Mutating a nanobody against a Chitinophagaceae CAP domain protein

The target was a CAP domain-containing protein from Chitinophagaceae, possibly a single domain of it, and the binder was a nanobody (VHH), numbered here sequentially along its chain.

Target sequence: MKSFLLFFPLFLFIFPHTTVPNLNAEEPEPKPVNKKQLLQLVNQVRQKGCQCGDTYYPATTPLAWNAQLEQAALVHSNDMYANNYFSHASKDGSKAGKRIDRTGYSWKTYGENIAFGYRTEAEVVKGWVRSPGHCKNIMSKSFKEMGVARVGEYWTQVFATK

Starting nanobody: QVQLVESGGGSAQPGGSLRLSCAVSGSGYEIALAGWFRQAPGKQRELVARIASTGGYTNYADSVKGRFTISRDNGWNTVYLQSNSLKPEDSAVYYCNVAASPRGDPEPHQYWGQGTQVTVSS

Predicted starting complex, target first:
């Protein structure tokens, strides 16, 4: 009785793909961030207040983590990594608001921070806090939720509120 | 607002060295990363090396690993590319690139120099 079998993995033989392996990591390298640590670091800054350049931002409410905002961040970090650019605008021209829309999150307001080359969650948050424009996003009382993702050396932090 | 001026290009023999410099001027910006790109005739511009503004991270194209070194001075006034063991295929126009945000604005802008020619004899 042979009707099986199956052992065929089924190699459909993808060759039409013409993709070639790239030993230099042409593929994205998703690296899960430490969500608990990121929330703690960001919310410590928000709860104490922060001097962002020449402007003091008083203490505000803590952010909650949101998986849809994390997904928007992941898509953008992956796009920057795969295409070797550093910008809030994606290769297809979309900005963070449209990336958030694509996750199904209905935002009233949003913000985005990006960074390159930091090795740890503590380092990237410290770097954003030292930068007045990024610090302003972190301290904005308009946001209630955030998500962060890293691919390679690219970091994206997305803020929003419904 | 940010201006980049490359120097140090020129001709070299195979196996020789050149040190490229990129003078960075302007105020009111925060650098996120800097790099060197190159473009040979008929080819697309390609990354050669990049350096993050903090953390010491560097990245190199495979074709130059072990031969080229990117660095910068402490004030980010100059970004360097030390190009050793040069080969004819390293011949190209080399461009300095900086990604920097105006102070108070998290949007990074890309700034490019006008380029400096490197020619390695075949």
């Amino acid at each position: 009785m042979k009707s099986f079998l199956l052992f065929f993995p089924l190699f459909l033989f993808i060759f039409p793909h013409t993709t070639v392996p790239n030993l230099n990591a042409e593929e994205p390298e998703p690296k899960p961030v430490n969500k608990k640590q990121l929330l703690q670091l960001v919310n410590q800054v928000r709860q104490k207040g922060c001097q962002c350049g020449d402007t003091y931002y008083p203490a505000t409410t803590p952010l909650a983590w949101n998986a849809q905002l994390e997904q928007a961040a992941l898509v953008h970090s992956n796009d920057m990594y795969a295409n070797n650019y550093f910008s809030h605008a994606s290769k297809d021209g979309s900005k963070a608001g449209k990336r958030i829309d694509r996750t199904g999150y209905s935002w009233k307001t949003y913000g985005e921070n990006i960074a390159f080359g930091y090795r740890t969650e503590a380092e990237v948050v410290k770097g954003w806090v030292r930068s007045p424009g990024h610090c302003k996003n972190i301290m904005s009382k308009s946001f209630k939720e955030m998500g962060v993702a890293r691919v390679g050396e690219y970091w994206t932090q997305v803020f929003a509120t419904k | 607002q940010v201006q980049l001026v490359e120097s140090g290009g020129g001709s070299a023999q195979p196996g020789g060295s050149l040190r490229l410099s990129c003078a960075v001027s302007g105020s009111g910006y925060e650098i996120a990363l800097a790099g060197w790109f190159r473009q040979a005739p008929g080819k697309q511009r390609e990354l050669v090396a990049r350096i993050a503004s903090t953390g010491g991270y560097t990245n190199y194209a495979d074709s130059v690993k072990g031969r080229f070194t990117i660095s910068r001075d402490n004030g980010w006034n100059t970004v360097y590319l030390q190009s050793n063991s040069l080969k004819p295929e390293d011949s190209a126009v080399y461009y300095c690139n900086v990604a920097a945000s105006p102070r108070g604005d998290p949007e990074p802008h890309q700034y490019w120099g006008q380029g400096t020619q490197v020619t390695v004899s075949s």

The site on the target comprised a loop from N84 to H88, a strand and loop from E112 to R119, a largely helical patch from S131 to N137, and nearby E123, E153 and Y154. It offered aromatic rings for nonpolar contact and exposed backbone for hydrogen bonds. All structures and outcomes were computed, not measured, with binding changes predicted from a computational model of each variant's interface. The starting design served as the first running best.

Trial 1 combined R50N in CDR2 with R103A, G104H and D105E in CDR3, and was expected to reduce affinity greatly. The variant had no reliable placement on the target. The binder's R50 had lain against target F116 and hydrogen bonded to Y154, whereas the CDR3 residues had only grazed target P132 or G133. The shorter asparagine may have lacked the necessary reach, though the mutations were not separated.

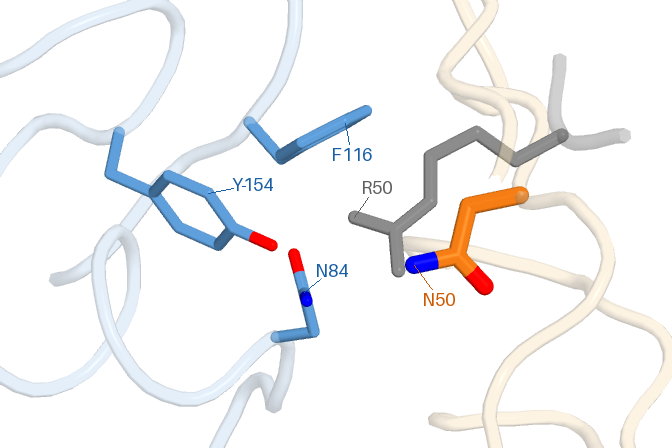
R50N near target N84, F116 and Y154, with the old side chain gray, the new one orange and target residues blue. Throughout, dashed lines are the polar contacts of just the one model drawn; the text counts only contacts that most of the models share.

Trial 2, L33F in CDR1 with G55N in CDR2, was expected to reduce affinity. Like the leucine, F33 met target F86 and F116, and N55 traded a faint contact with target R119 for a hydrogen bond to the G117 backbone. However, the binder shifted, its Y57 left target F116, and its Q110 lost a hydrogen bond to the F86 backbone. Those losses may have outweighed the gain.

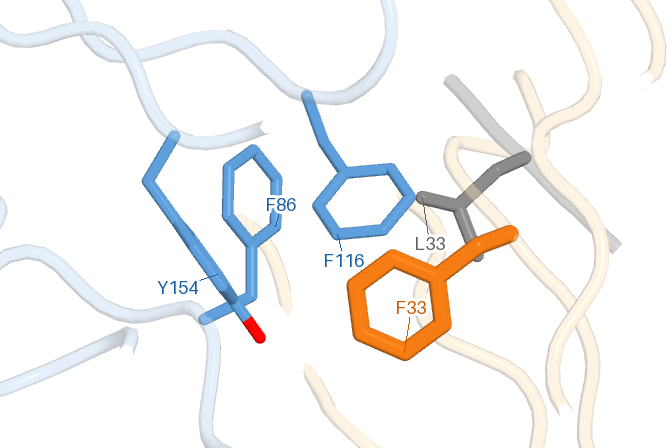
L33F beside target F86, F116 and Y154.

In trial 3, T54P in CDR2 was predicted to lower affinity. The threonine had rested against target Y118, and with proline the model could not settle on a binding mode. Proline restricts the backbone, which may have suited the loop poorly in this background.

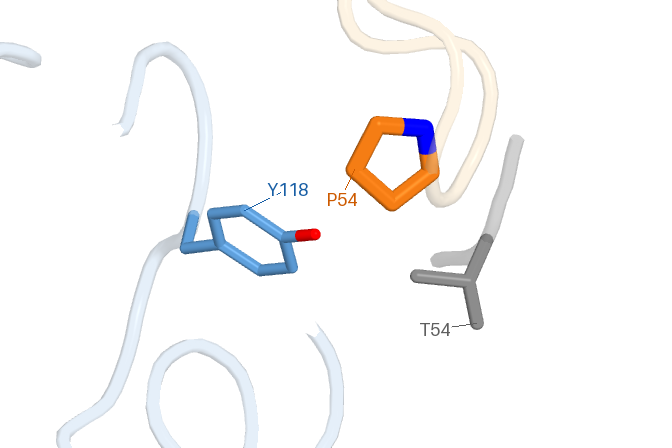
T54P beside target Y118.

Trial 4 made L33F alone, and affinity was again expected to fall. The larger ring kept the contacts with target F86 and F116, and the binder's P108 gained one with target H88. These contacts did not explain the decline.

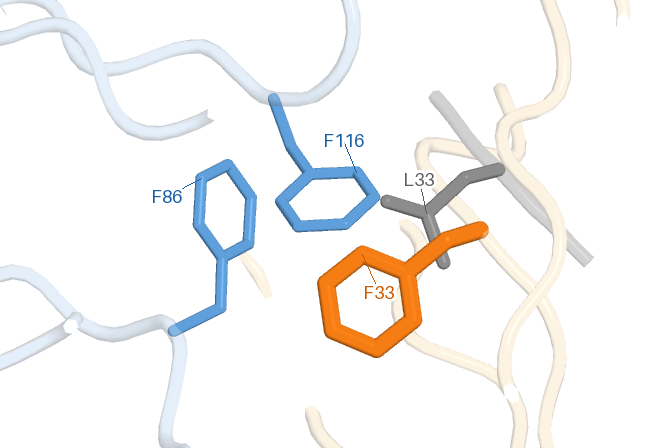
L33F with target F86 and F116.

P108A in CDR3, trial 5, was also expected to reduce affinity. The proline had sat against target F86 and I114, while the alanine variant could not be placed with confidence. A smaller nonpolar surface and a looser loop were both plausible causes.

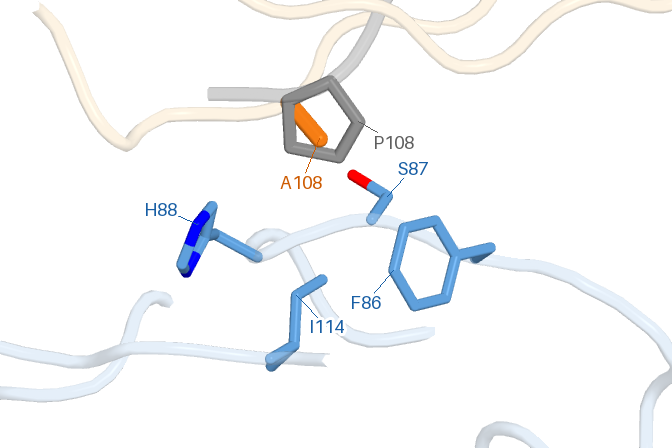
P108A near target F86, S87, H88 and I114.

Trial 6 brought together L33S, Y57L, P106V and P108K, with a large expected loss of affinity. No dependable complex emerged. Serine removed nonpolar bulk beside target F86 and F116, and leucine could not repeat Y57's hydrogen bond to target E153. CDR3 also lost the prolines that had met target H88, G133 and H134, and F86 and I114. Any of these changes could have contributed.

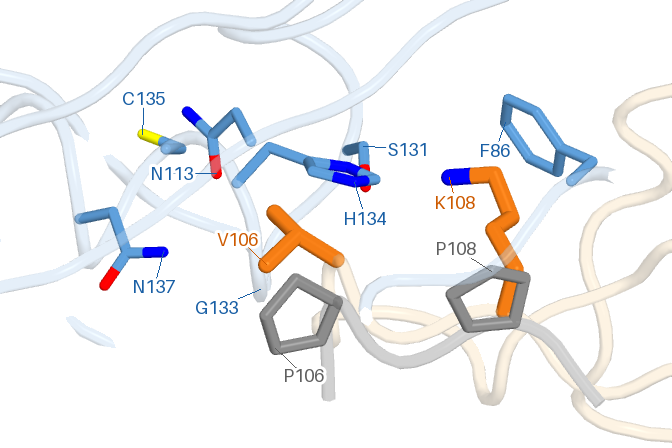
P106V and P108K laid onto the earlier design's pose, near target F86, N113, S131, G133, H134, C135 and N137.

Trial 7 introduced only R50M, which was expected to reduce affinity sharply. The binding mode again became uncertain. Methionine is long and could in principle cover target F116, but it lacks the charged group with which arginine can bond to Y154. Together with trial 1, this suggested that the position needed both reach and a polar tip.

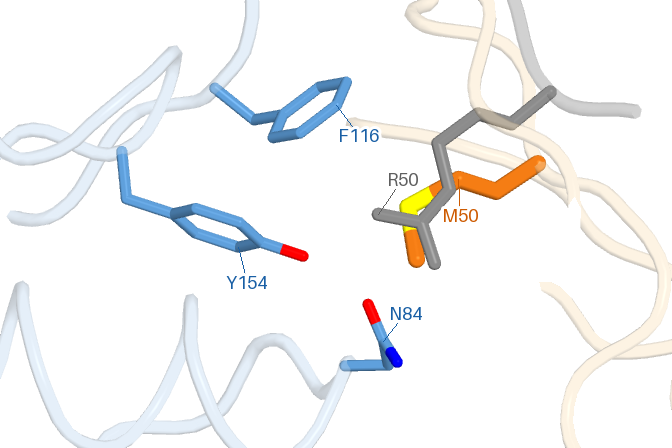
R50M near target N84, F116 and Y154.

Trial 8 combined A32V, L33F, P106N and Q110E and was expected to enhance affinity, so it became the running best. V32 stayed against target F86, and F33 against F86 and F116. N106 preserved the backbone hydrogen bond to target H88 and the contacts with G133 and H134. E110 kept the bond to the target's F86 backbone and added contact with Y85. The binder shifted, giving up the bond from its E30 to target S131 and the close fit of its E107 against H88. Fuller coverage of Y85 and F86 may have helped, but no single mutation could be credited, and L33F alone had fared poorly.

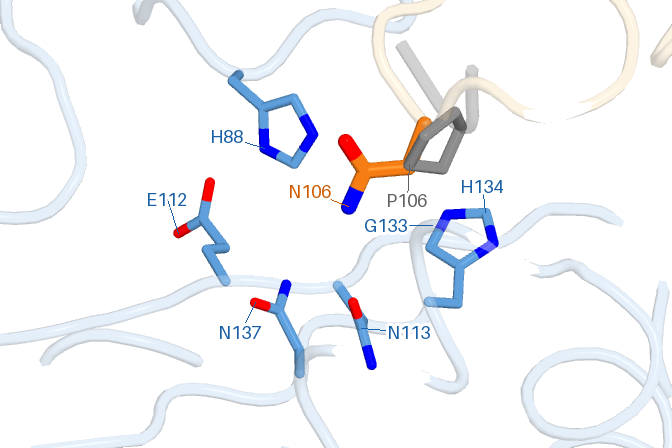
P106N, with the old binder laid onto the new pose, near target H88, E112, N113, G133, H134 and N137.

Trial 9 added F33H and G55R to this new running best and was expected to reduce affinity. The smaller, more polar histidine kept target F116 but lost F86. G55 had bonded through its backbone to target R119, whereas R55 found no lasting partner, perhaps because of the like charge nearby. In the shifted complex, the binder's T54 met target G117 and bonded to its backbone, apparently without making up the difference.

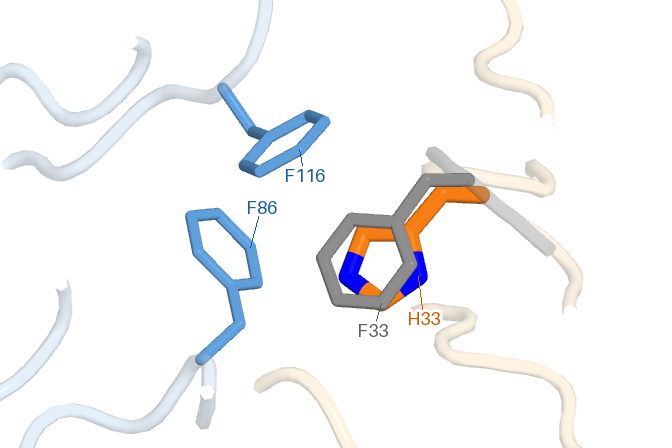
F33H beside target F86 and F116.

Trial 10, T54P with G55N, was expected to enhance affinity, and both mutations were carried forward. T54 had by then only brushed target F116, G117 and Y118, but after a shift of the binder, P54 lay against the Y118 ring. N55 bonded to the target's G117 backbone, replacing the glycine's bond to R119. Each mutation had appeared in an earlier unfavorable trial, so their value probably depended on each other or on the trial 8 background.

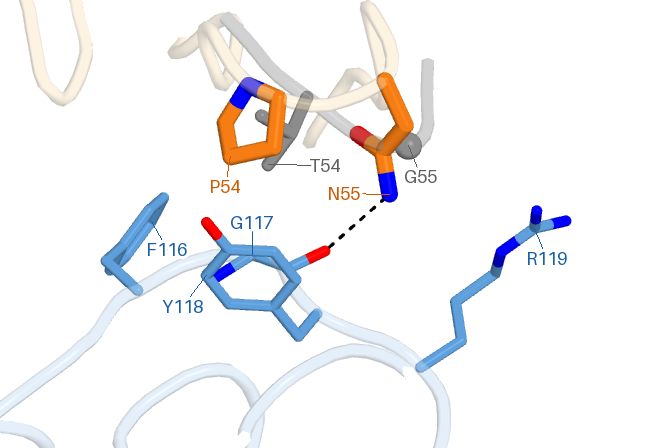
T54P and G55N beside target F116, G117, Y118 and R119.

In trial 11, F33L, P54G, D105N and N106T together were expected to lower affinity. L33 and T106 retained their predecessors' contacts, and position 105 stayed free of the target. G54, having no side chain, lost target Y118, and the binder's A52 left F116 as the complex rearranged. These losses may have outweighed a new bond from the binder's R50 to the target's N84 backbone and new contacts of its Y57 with F116 and G117.

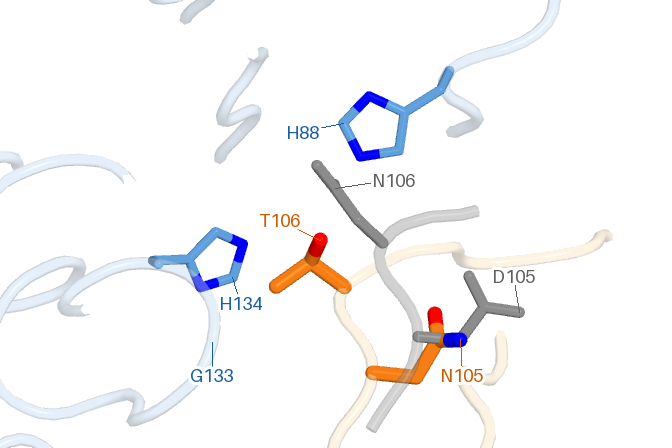
N106T and D105N, with the old binder laid onto the new pose, near target H88, G133 and H134.

R103I, trial 12, was expected to leave affinity essentially unchanged and was not kept. Neither side chain held on to the target, consistent with a CDR3 position outside the interface.

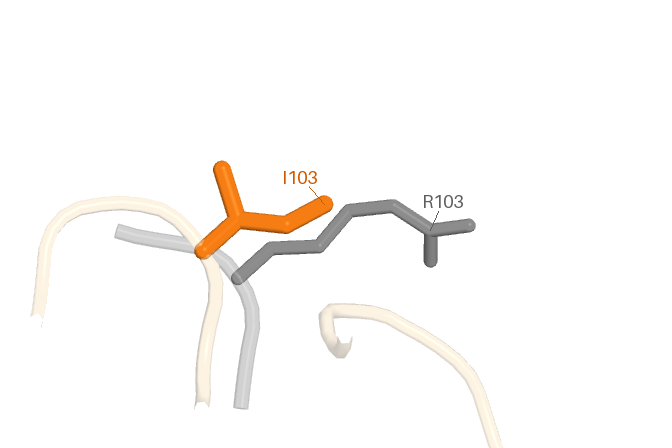
R103I, with no target residue close enough to draw.

Trial 13 paired F33M with N106A, for an expected reduction in affinity. M33 still reached target F86 and F116, and A106 kept the backbone bond to H88 and the contacts with G133 and H134. The binder moved, its R50 bonding to the target's N84 backbone and its A99 meeting F86. The contacts gave no clear reason for the decline, although flexible methionine may have fitted the target's rings less well than phenylalanine.

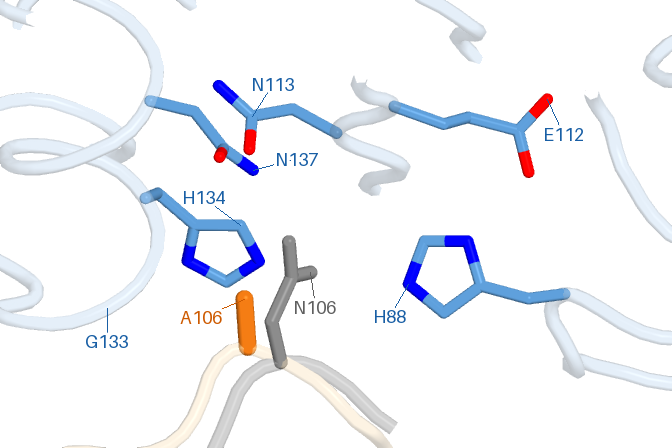
N106A near target H88, E112, N113, G133, H134 and N137.

Trial 14 made P54L, G104F, E107D and P108D, and was expected to reduce affinity. L54 kept target Y118, while F104 and D107 only skimmed K136 and H88, respectively. D108 stayed against target F86 and I114 and added a hydrogen bond to H134, and the shifted binder brought V32 to F116 and A99 to F86. The gains did not account for the outcome. Placing a charge against nonpolar residues, or removing the stiffening prolines, may have been costly.

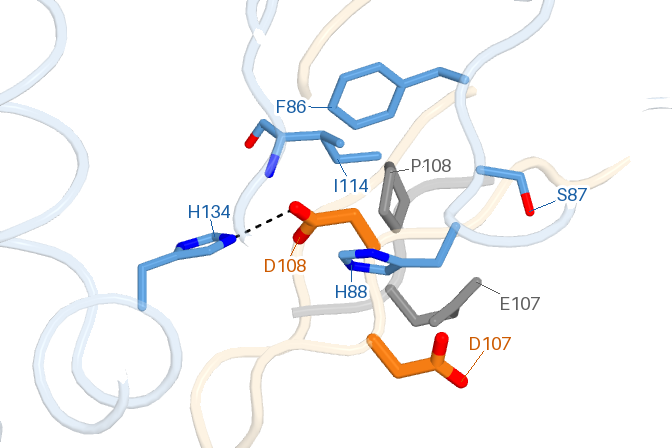
P108D and E107D near target F86, S87, H88, I114 and H134.

Trial 15 combined A52L, A99V, D105N and E107D, and a steep drop in affinity was expected. The model found no trustworthy arrangement of the complex. A52 had fitted against target F116, A99 and E107 had lightly touched F86 and H88, and D105 had been free. Larger side chains at 52 or 99 may have crowded the target's rings, though neither was tested alone.

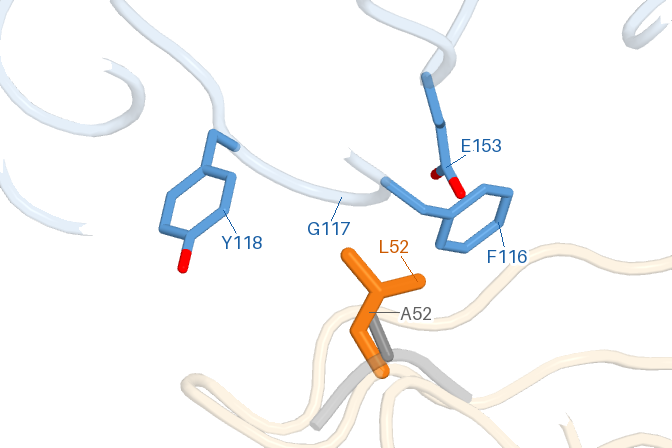
A52L laid onto the earlier design's pose, near target F116, G117, Y118 and E153.

Trial 16, D105S alone, was expected to enhance affinity and became the running best. The aspartate had made no stable contact, while serine lightly brushed target S131, G133 and H134. Such faint contacts explained little, but a small, uncharged side chain may have let CDR3 approach this patch more easily.

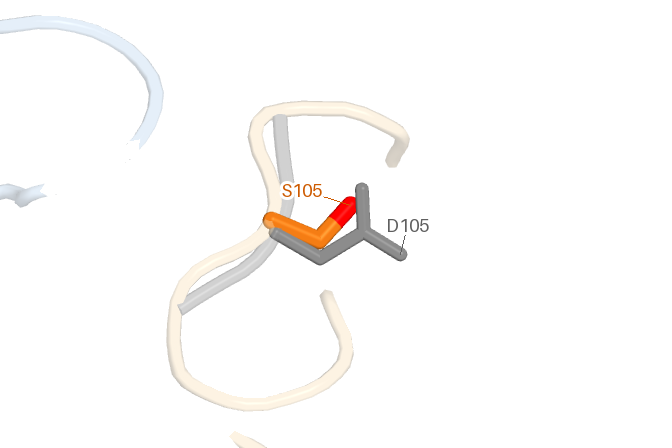
D105S, with no target residue close enough to draw.

The overall best design carried A32V, L33F, T54P, G55N, D105S, P106N and Q110E. Its interface was modelled with confidence, and its predicted affinity was far above that of the start.

Final nanobody: QVQLVESGGGSAQPGGSLRLSCAVSGSGYEIVFAGWFRQAPGKQRELVARIASPNGYTNYADSVKGRFTISRDNGWNTVYLQSNSLKPEDSAVYYCNVAASPRGSNEPHEYWGQGTQVTVSS

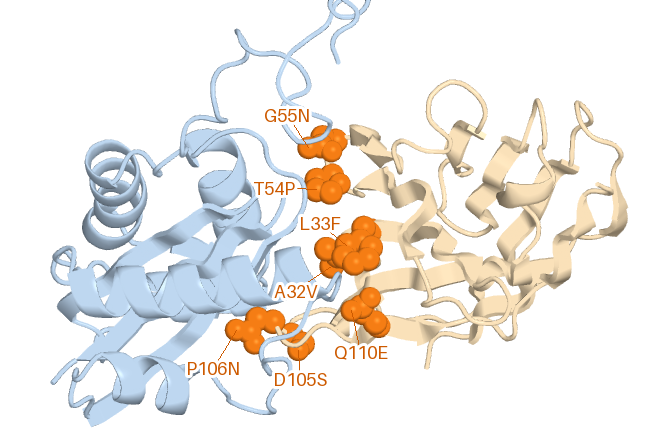
The final complex, with the target pale blue, the binder pale orange and side chains that differ from the start as orange spheres.

The predictions favored a binder that covered the target's aromatic residues: V32 and F33 on F86, F33 and a small A52 on F116, P54 on Y118, and P108 on F86 and I114. Binder R50 supplied a long side chain across F116 with a polar tip for Y154. Hydrogen bonds from N55 and E110 engaged the target backbone at G117 and F86, with E110 also meeting Y85. Position 106 held target H88 through its backbone, a bond that several side chains preserved, and small, neutral serine was preferred to aspartate at 105. At the edges, framework F37 met target N84 and Y57 met R119.

The clearest changes to avoid were removing the arginine at 50 or the proline at 108. Grouped mutations also argued, less firmly, against polar residues at 33, glycine at 54, arginine at 55 and bulk at 52. Extra contacts did not reliably raise predicted affinity, and F33, P54 and N55 were favored only in particular combinations.